# An antibody Fv against a Nitrospira anti-sigma factor antagonist

The site on this Nitrospira anti-sigma factor antagonist posed a mixed chemical problem. Hydrophobic helical residues lay beside loops with exposed backbone, among both acidic and basic side chains, so a binder had to cover nonpolar surface while accommodating charges of either sign.

Target sequence: MLTVEASPDGTTLTFKPVGRFDGKIYQEFQDAYQRSAEPTSHYMVDFGRIDYIDSSGLGMLLKLRERAGGSKTRVHLANCSSEIKKILRIANFHSLFTVA

Starting Fv: VH: QVQLQESGPGLVKPSETLSLTCTVSGYSKPNIITWGWIRQPPGKGLEWIGSILVGVRTNYNPSLKTRVTISVDTSKNQFSLKLSSVTAADTAVYYCAREEHLFSSEDKGIIDAFEIWGQGTMVTVSS VL: QSALTQPPSASGSPGQSVTISCTGTSSEIGGYDYVSWYQQHPGKAPKLMIYEVSKRPSGVPDRFSGSKSGNTASLTVSGLQAEDEADYYCSSYDSNGNVVFGGGTKLTVL

A model of the two together, with the target as the first chain:
Amino acid sequence: MLTVEASPDGTTLTFKPVGRFDGKIYQEFQDAYQRSAEPTSHYMVDFGRIDYIDSSGLGMLLKLRERAGGSKTRVHLANCSSEIKKILRIANFHSLFTVA
Amino acid sequence: QVQLQESGPGLVKPSETLSLTCTVSGYSKPNIITWGWIRQPPGKGLEWIGSILVGVRTNYNPSLKTRVTISVDTSKNQFSLKLSSVTAADTAVYYCAREEHLFSSEDKGIIDAFEIWGQGTMVTVSS
Amino acid sequence: QSALTQPPSASGSPGQSVTISCTGTSSEIGGYDYVSWYQQHPGKAPKLMIYEVSKRPSGVPDRFSGSKSGNTASLTVSGLQAEDEADYYCSSYDSNGNVVFGGGTKLTVL
Repeated sequence: MLTVEASPDGTTLTFKPVGRFDGKIYQEFQDAYQRSAEPTSHYMVDFGRIDYIDSSGLGMLLKLRERAGGSKTRVHLANCSSEIKKILRIANFHSLFTVA
Repeated sequence: QVQLQESGPGLVKPSETLSLTCTVSGYSKPNIITWGWIRQPPGKGLEWIGSILVGVRTNYNPSLKTRVTISVDTSKNQFSLKLSSVTAADTAVYYCAREEHLFSSEDKGIIDAFEIWGQGTMVTVSS
Repeated sequence: QSALTQPPSASGSPGQSVTISCTGTSSEIGGYDYVSWYQQHPGKAPKLMIYEVSKRPSGVPDRFSGSKSGNTASLTVSGLQAEDEADYYCSSYDSNGNVVFGGGTKLTVL
């Protein structure tokens, strides 16, 4: 399940997945950031309610980063558990994303 | 138990391409996998060649980057190394190794180091 | 050269403790907790003994312990046994996520 919210000022698009962050939600995830012709200023992915991630999920984050122009400061990975932070470090995503 | 086995020619001529395959057998349940190639010249230390986090990224040792290609064929559970333009300095035991990570509602097992190693294969570069 | 620095050798008698050091940079060791240690007997593949500075994988005895202080990680082998005679390598990641190894330490049990 995936909820997507735009900020009131339209500058941030927030993804709120629940349960699995894997290839099963890939199309829904991609469609959400491709709805407009231009990227938003910022993207946030909220990991607070996920209980599964795999390499497809990590690949989806890389695709979002490409949409954002390859900037570390434009894609934020929020509410990461210690285990998710370890996975992100293994992937060296702390150099590619803002992690919190 | 996951087991790794390296295969390929044990003798390669100078200037040619060294080509190795690592085959995986056995059962495991990781949802995130990193493959690595590590080599060890006779009597010397371990040298990392490169790693793939499957579906995510590939990293190469900067000293070898222009000569190295690593790849994964997930349908065959195979991990490959090609090292071009070899010299005597490339004579070594070559190991494949693997990090396996599990993050699920039932299990969280994250070991951020190479826990699973093949037995190694000696490759000699000689005319 | 971004290699981690280890002493080339260490020794101890059975029952004693030996500590092997591994020094790198803040990006390799001091600022992060992903130092690992590998044991290698002659003619064998490396075996993971410690990961995340101080954690032991299943099957590694608790007489192997790890720690760090500043940019120096340490492996301590207590209750030294003849089977502990091997080469020991530390490993970590550099700032680009590349793997780096120490030069190795030959541990001799006297």

Residues are numbered sequentially along each chain, not by an antibody convention. All structures and binding effects were computed, not measured. Each design was compared with the parent, the best design up to that point.

## Contacts from CDR-H1 and CDR-H2

Given heavy-chain V56I and R57Y, the Fv was predicted to bind far worse. In the parent, V56 lay against target S55, L58 and F93, while R57 touched A91 and N92 and hydrogen-bonded to the A91 backbone. The design could not be placed reliably on the target. Crowding at 56 or loss of the arginine's hydrogen bond could have been responsible.

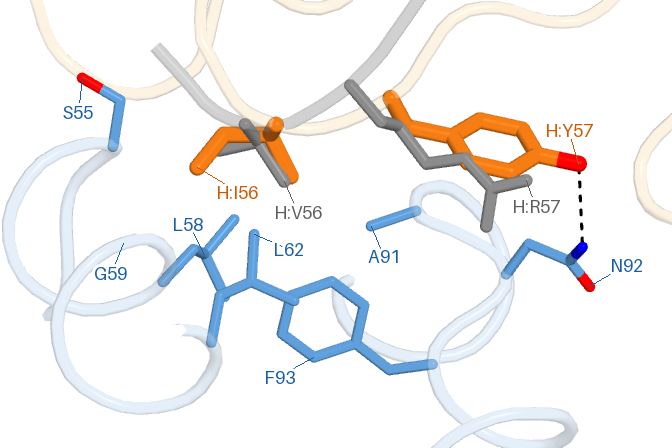
Heavy-chain V56I and R57Y near target S55, L58, A91 and F93, with old side chains gray, new ones orange and target residues blue. Only one of the repeated predictions is pictured each time, with dashes for its possible hydrogen bonds; some don't hold up in repeat predictions, and the text doesn't count them.

Owing to heavy-chain N31R, the modelled complex weakened sharply. N31 had rested on target Y52 and D54 and hydrogen-bonded to the I53 backbone. No dependable binding mode emerged with arginine, which was probably too long to reproduce that close contact, despite the acidic D54 nearby.

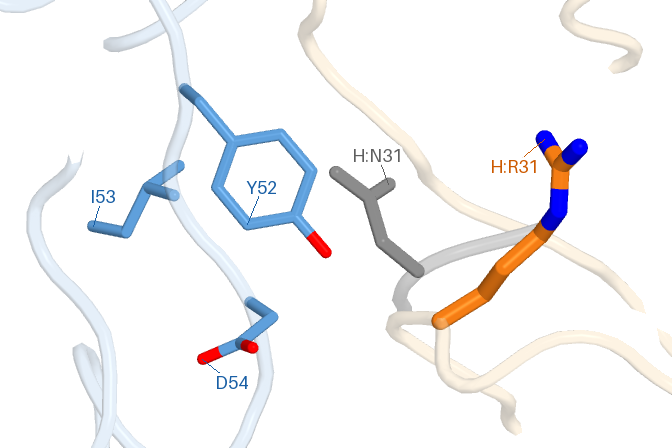
Heavy-chain N31R with target Y52, I53 and D54.

With heavy-chain I32N and V54T together, predicted binding fell steeply. I32 had packed against target D54 and I87, whereas V54 only grazed S55, and the new complex was too uncertain to interpret. Both substitutions made nonpolar positions polar, and this design could not separate their effects.

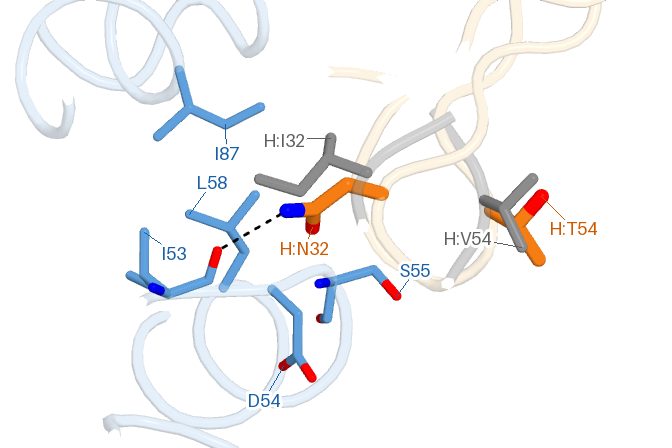
Heavy-chain I32N and V54T with target D54, S55 and I87.

## CDR-H3 and the neighbouring CDR-L1

Heavy-chain F103W greatly worsened predicted affinity. F103 had sat among target I53, I84 and I87, also touching D51, Y52 and E83. With tryptophan, no convincing arrangement was found, suggesting that this largely hydrophobic pocket could not take the larger ring.

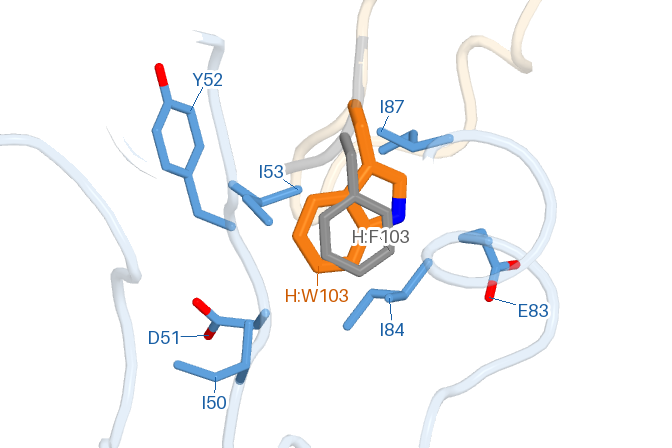
Heavy-chain F103W with target D51, Y52, I53, E83, I84 and I87.

With heavy-chain S104F, the Fv was expected to grip the target far less well. S104 had only brushed target D51 and Y52, and the design's placement was unresolved. So light a contact did not explain the loss, although a bulky ring may have disturbed the loop beside F103.

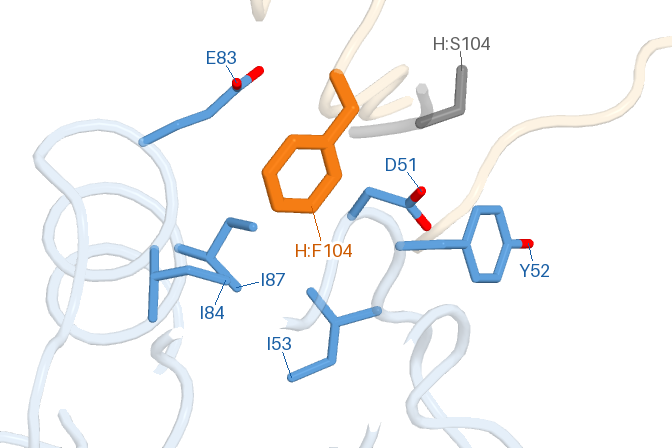
Heavy-chain S104F near target D51, Y52 and I53.

When the Fv received heavy-chain F103D and S104F, it was again predicted to bind far worse, and its position on the target was uncertain. Aspartate would bring a negative charge among the pocket's isoleucines and close to target D51 and E83. However, S104F alone had caused a large loss, so the cost of F103D could not be isolated.

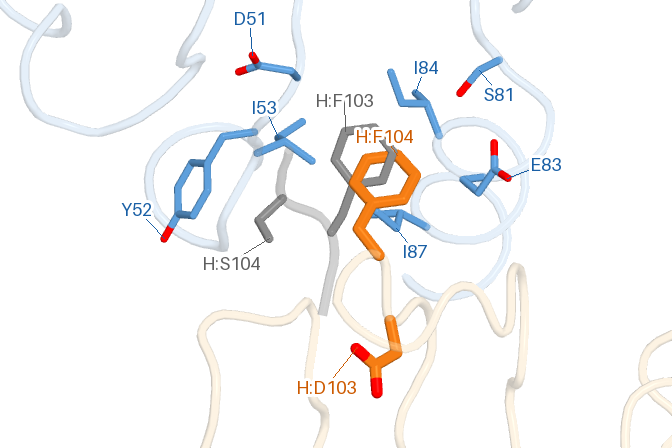
Heavy-chain F103D and S104F, laid onto the parent's pose, with target D51, Y52, I53, E83 and I87.

Owing to heavy-chain K108R and light-chain G31E, the computed complex weakened. K108 had packed against target E83, whereas R108 merely skimmed D51. Light-chain position 31 made no consistent target contact as either residue. A new backbone hydrogen bond linked light-chain D94 to target R89, but apparently did not compensate. The starting Fv remained the parent.

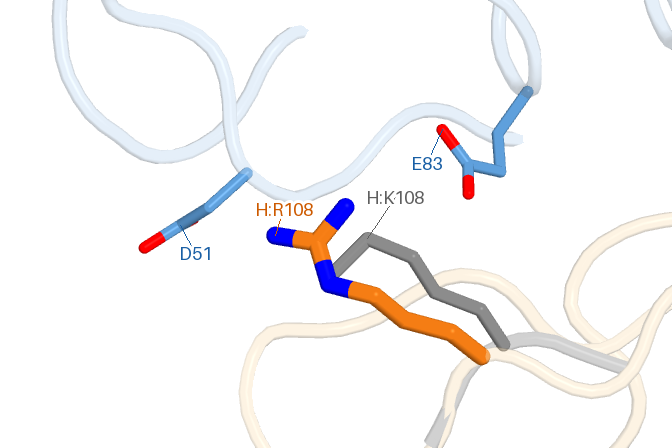
Heavy-chain K108R with target D51 and E83.

After heavy-chain S104T and light-chain Y34D, predicted binding went up. T104 packed against target Y52, which serine had scarcely reached, plausibly because one added methyl group filled space without the bulk of a ring. Light-chain Y34 had leaned on target R89, and D34 instead formed a salt bridge with it. Either could have supplied the gain, and both were carried into the new parent.

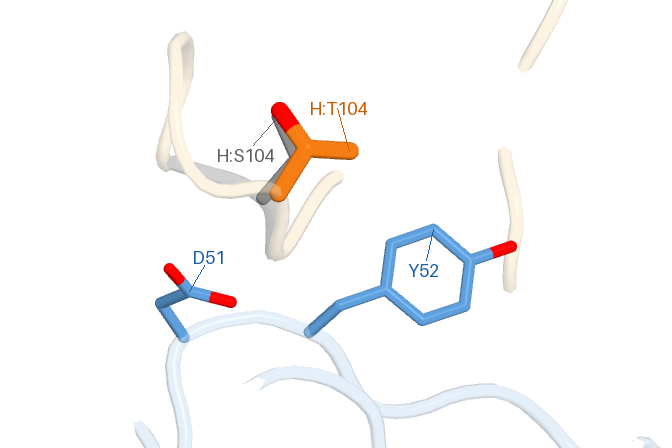
Heavy-chain S104T with target D51 and Y52.

## The heavy chain around the hydrophobic patch

Heavy-chain V54I worsened predicted affinity. Valine and isoleucine alike made only marginal contact with target S55, but heavy-chain R57 lost the hydrogen bond that it made in this parent to the target I90 backbone. The effect may therefore have been indirect, through a shift in CDR-H2.

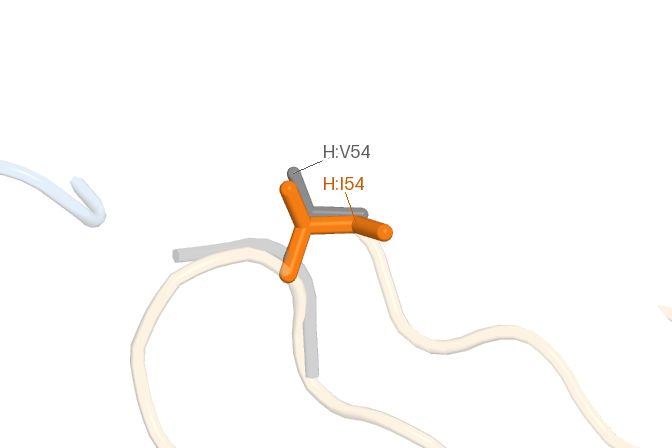
Heavy-chain V54I, with no target residue close enough to be drawn.

With heavy-chain I32N alone, the modelled grip was far weaker. The parent's I32 covered target I53, D54 and I87, and no trustworthy complex was obtained with asparagine. A polar amide was presumably a poor partner for the two target isoleucines. This substitution could thus have accounted for the earlier loss seen alongside V54T.

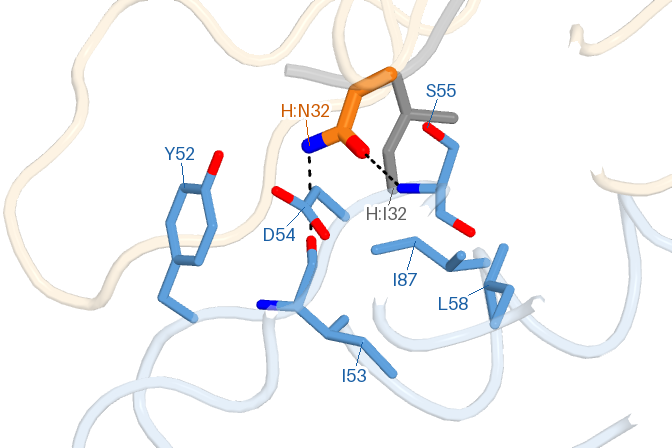
Heavy-chain I32N with target I53, D54 and I87.

Given heavy-chain F103L, the Fv was expected to bind far worse. In this parent, F103 both filled its pocket and made a backbone-to-backbone hydrogen bond with target I53. Leucine kept the hydrophobic character, yet gave no well-defined binding mode. Taken with F103W, this suggested that the pocket required the size and shape of a phenyl ring.

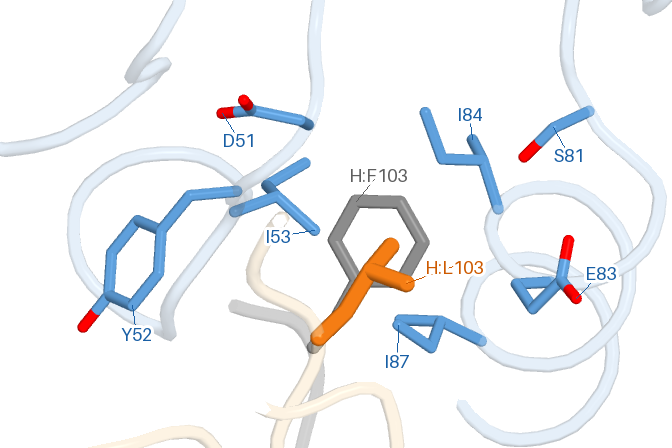
Heavy-chain F103L with target Y52, I53, E83, I84 and I87.

Owing to heavy-chain L53F and S105Y, the predicted complex weakened greatly. L53 had contacted target A91, and S105 had lain against target D51, with a hydrogen bond between their backbones. The design could not be positioned with any certainty. Either aromatic ring might have fitted poorly, and the parent was retained.

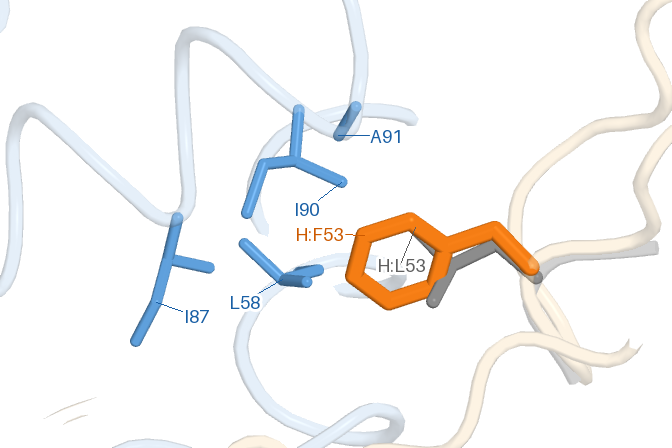
Heavy-chain L53F with target L58, I87, I90 and A91.

## The edges of the site

With heavy-chain S105R, computed binding rose. R105 preserved serine's packing and backbone hydrogen bond with target D51 and added a salt bridge to its carboxylate, the likely source of the gain. The position could therefore accept a long, flexible side chain of complementary charge. This design became the parent.

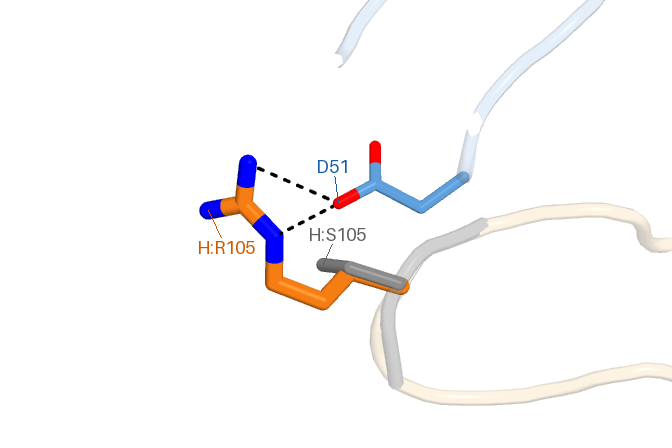
Heavy-chain S105R with target D51.

Light-chain G97R improved predicted affinity. This CDR-L3 glycine had hardly reached target N92, whereas arginine packed against both I90 and N92. No salt bridge appeared, so the benefit probably came from covering more surface. It apparently outweighed the loss of the backbone hydrogen bond between heavy-chain F103 and target I53, and the substitution was carried forward.

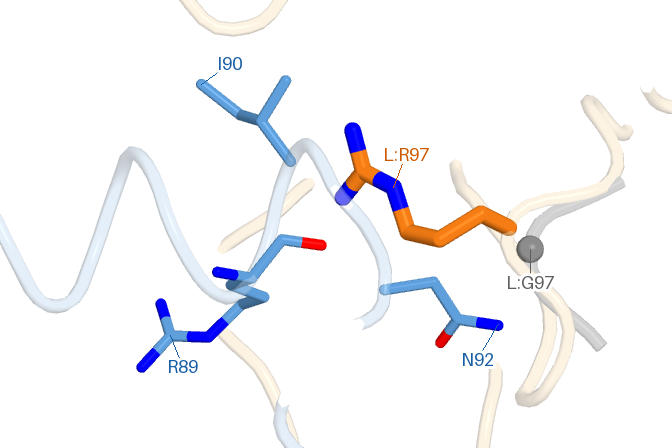
Light-chain G97R with target R89, I90 and N92.

With heavy-chain G55R, the Fv was predicted to grip about as well as before. Glycine had lain at the fringe of target G59 and L62, while arginine rested on S56 without finding a charged partner. Heavy-chain F103 regained its hydrogen bond to target I53, but there was no clear net benefit, and the parent was kept.

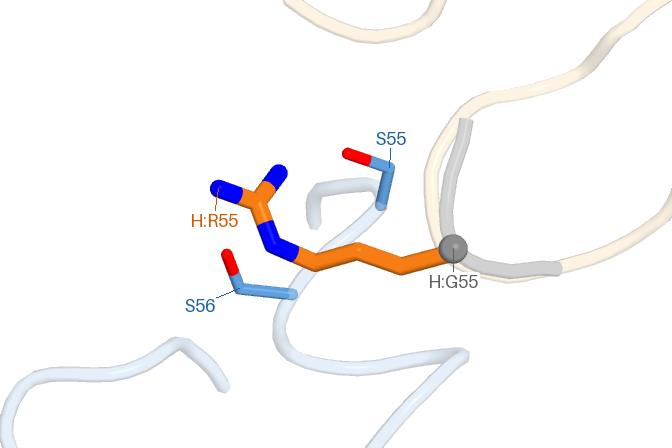
Heavy-chain G55R with target S55 and S56.

## The complete interface

The best design carried heavy-chain S104T and S105R and light-chain Y34D and G97R. It was predicted to bind far better than the starting Fv, with a confidently modelled interface. The light-chain D34 salt bridge was not evident in this model, where light-chain Y32 packed against target R89, so the contribution of Y34D remained uncertain.

Best Fv: VH: QVQLQESGPGLVKPSETLSLTCTVSGYSKPNIITWGWIRQPPGKGLEWIGSILVGVRTNYNPSLKTRVTISVDTSKNQFSLKLSSVTAADTAVYYCAREEHLFTREDKGIIDAFEIWGQGTMVTVSS VL: QSALTQPPSASGSPGQSVTISCTGTSSEIGGYDDVSWYQQHPGKAPKLMIYEVSKRPSGVPDRFSGSKSGNTASLTVSGLQAEDEADYYCSSYDSNRNVVFGGGTKLTVL

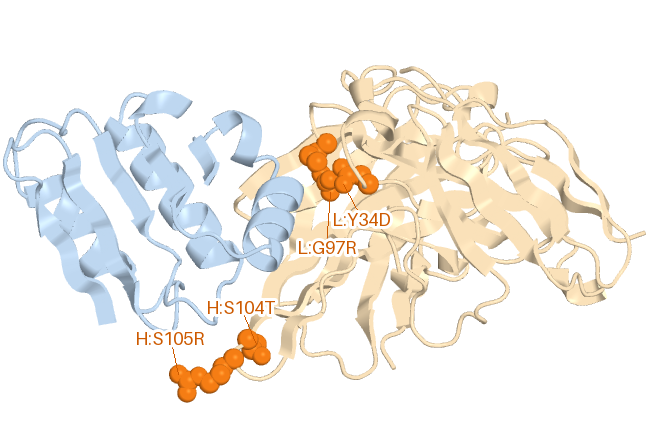
The whole final complex, with the target pale blue, the binder pale orange and side chains that differ from the start as orange spheres.

## What the target asks of a binder

The predictions favored a closely fitted hydrophobic centre: heavy-chain phenylalanine at 103 among target I53, I84 and I87, isoleucine at 32 beside it, and a short asparagine at 31 to reach the target I53 backbone. Heavy-chain V56 and R57, substituted only as a pair, were best left against target L58, F93 and the I90–A91 segment.

At the edges, the predictions favored arginine at heavy-chain 105 to pair with target D51, and at light-chain 97 to cover target I90 and N92. With less certainty, they supported a small threonine at heavy-chain 104 against target Y52, lysine at heavy-chain 108 against target E83, and an acidic light-chain 34 near target R89.

They disfavored resizing heavy-chain 103, making heavy-chain 32 polar, lengthening heavy-chain 31 to arginine, and adding bulk such as isoleucine at heavy-chain 54 or phenylalanine at 104. Arginine was not favored everywhere, helping only where it found a complementary charge or suitable surface without displacing an existing side-chain contact.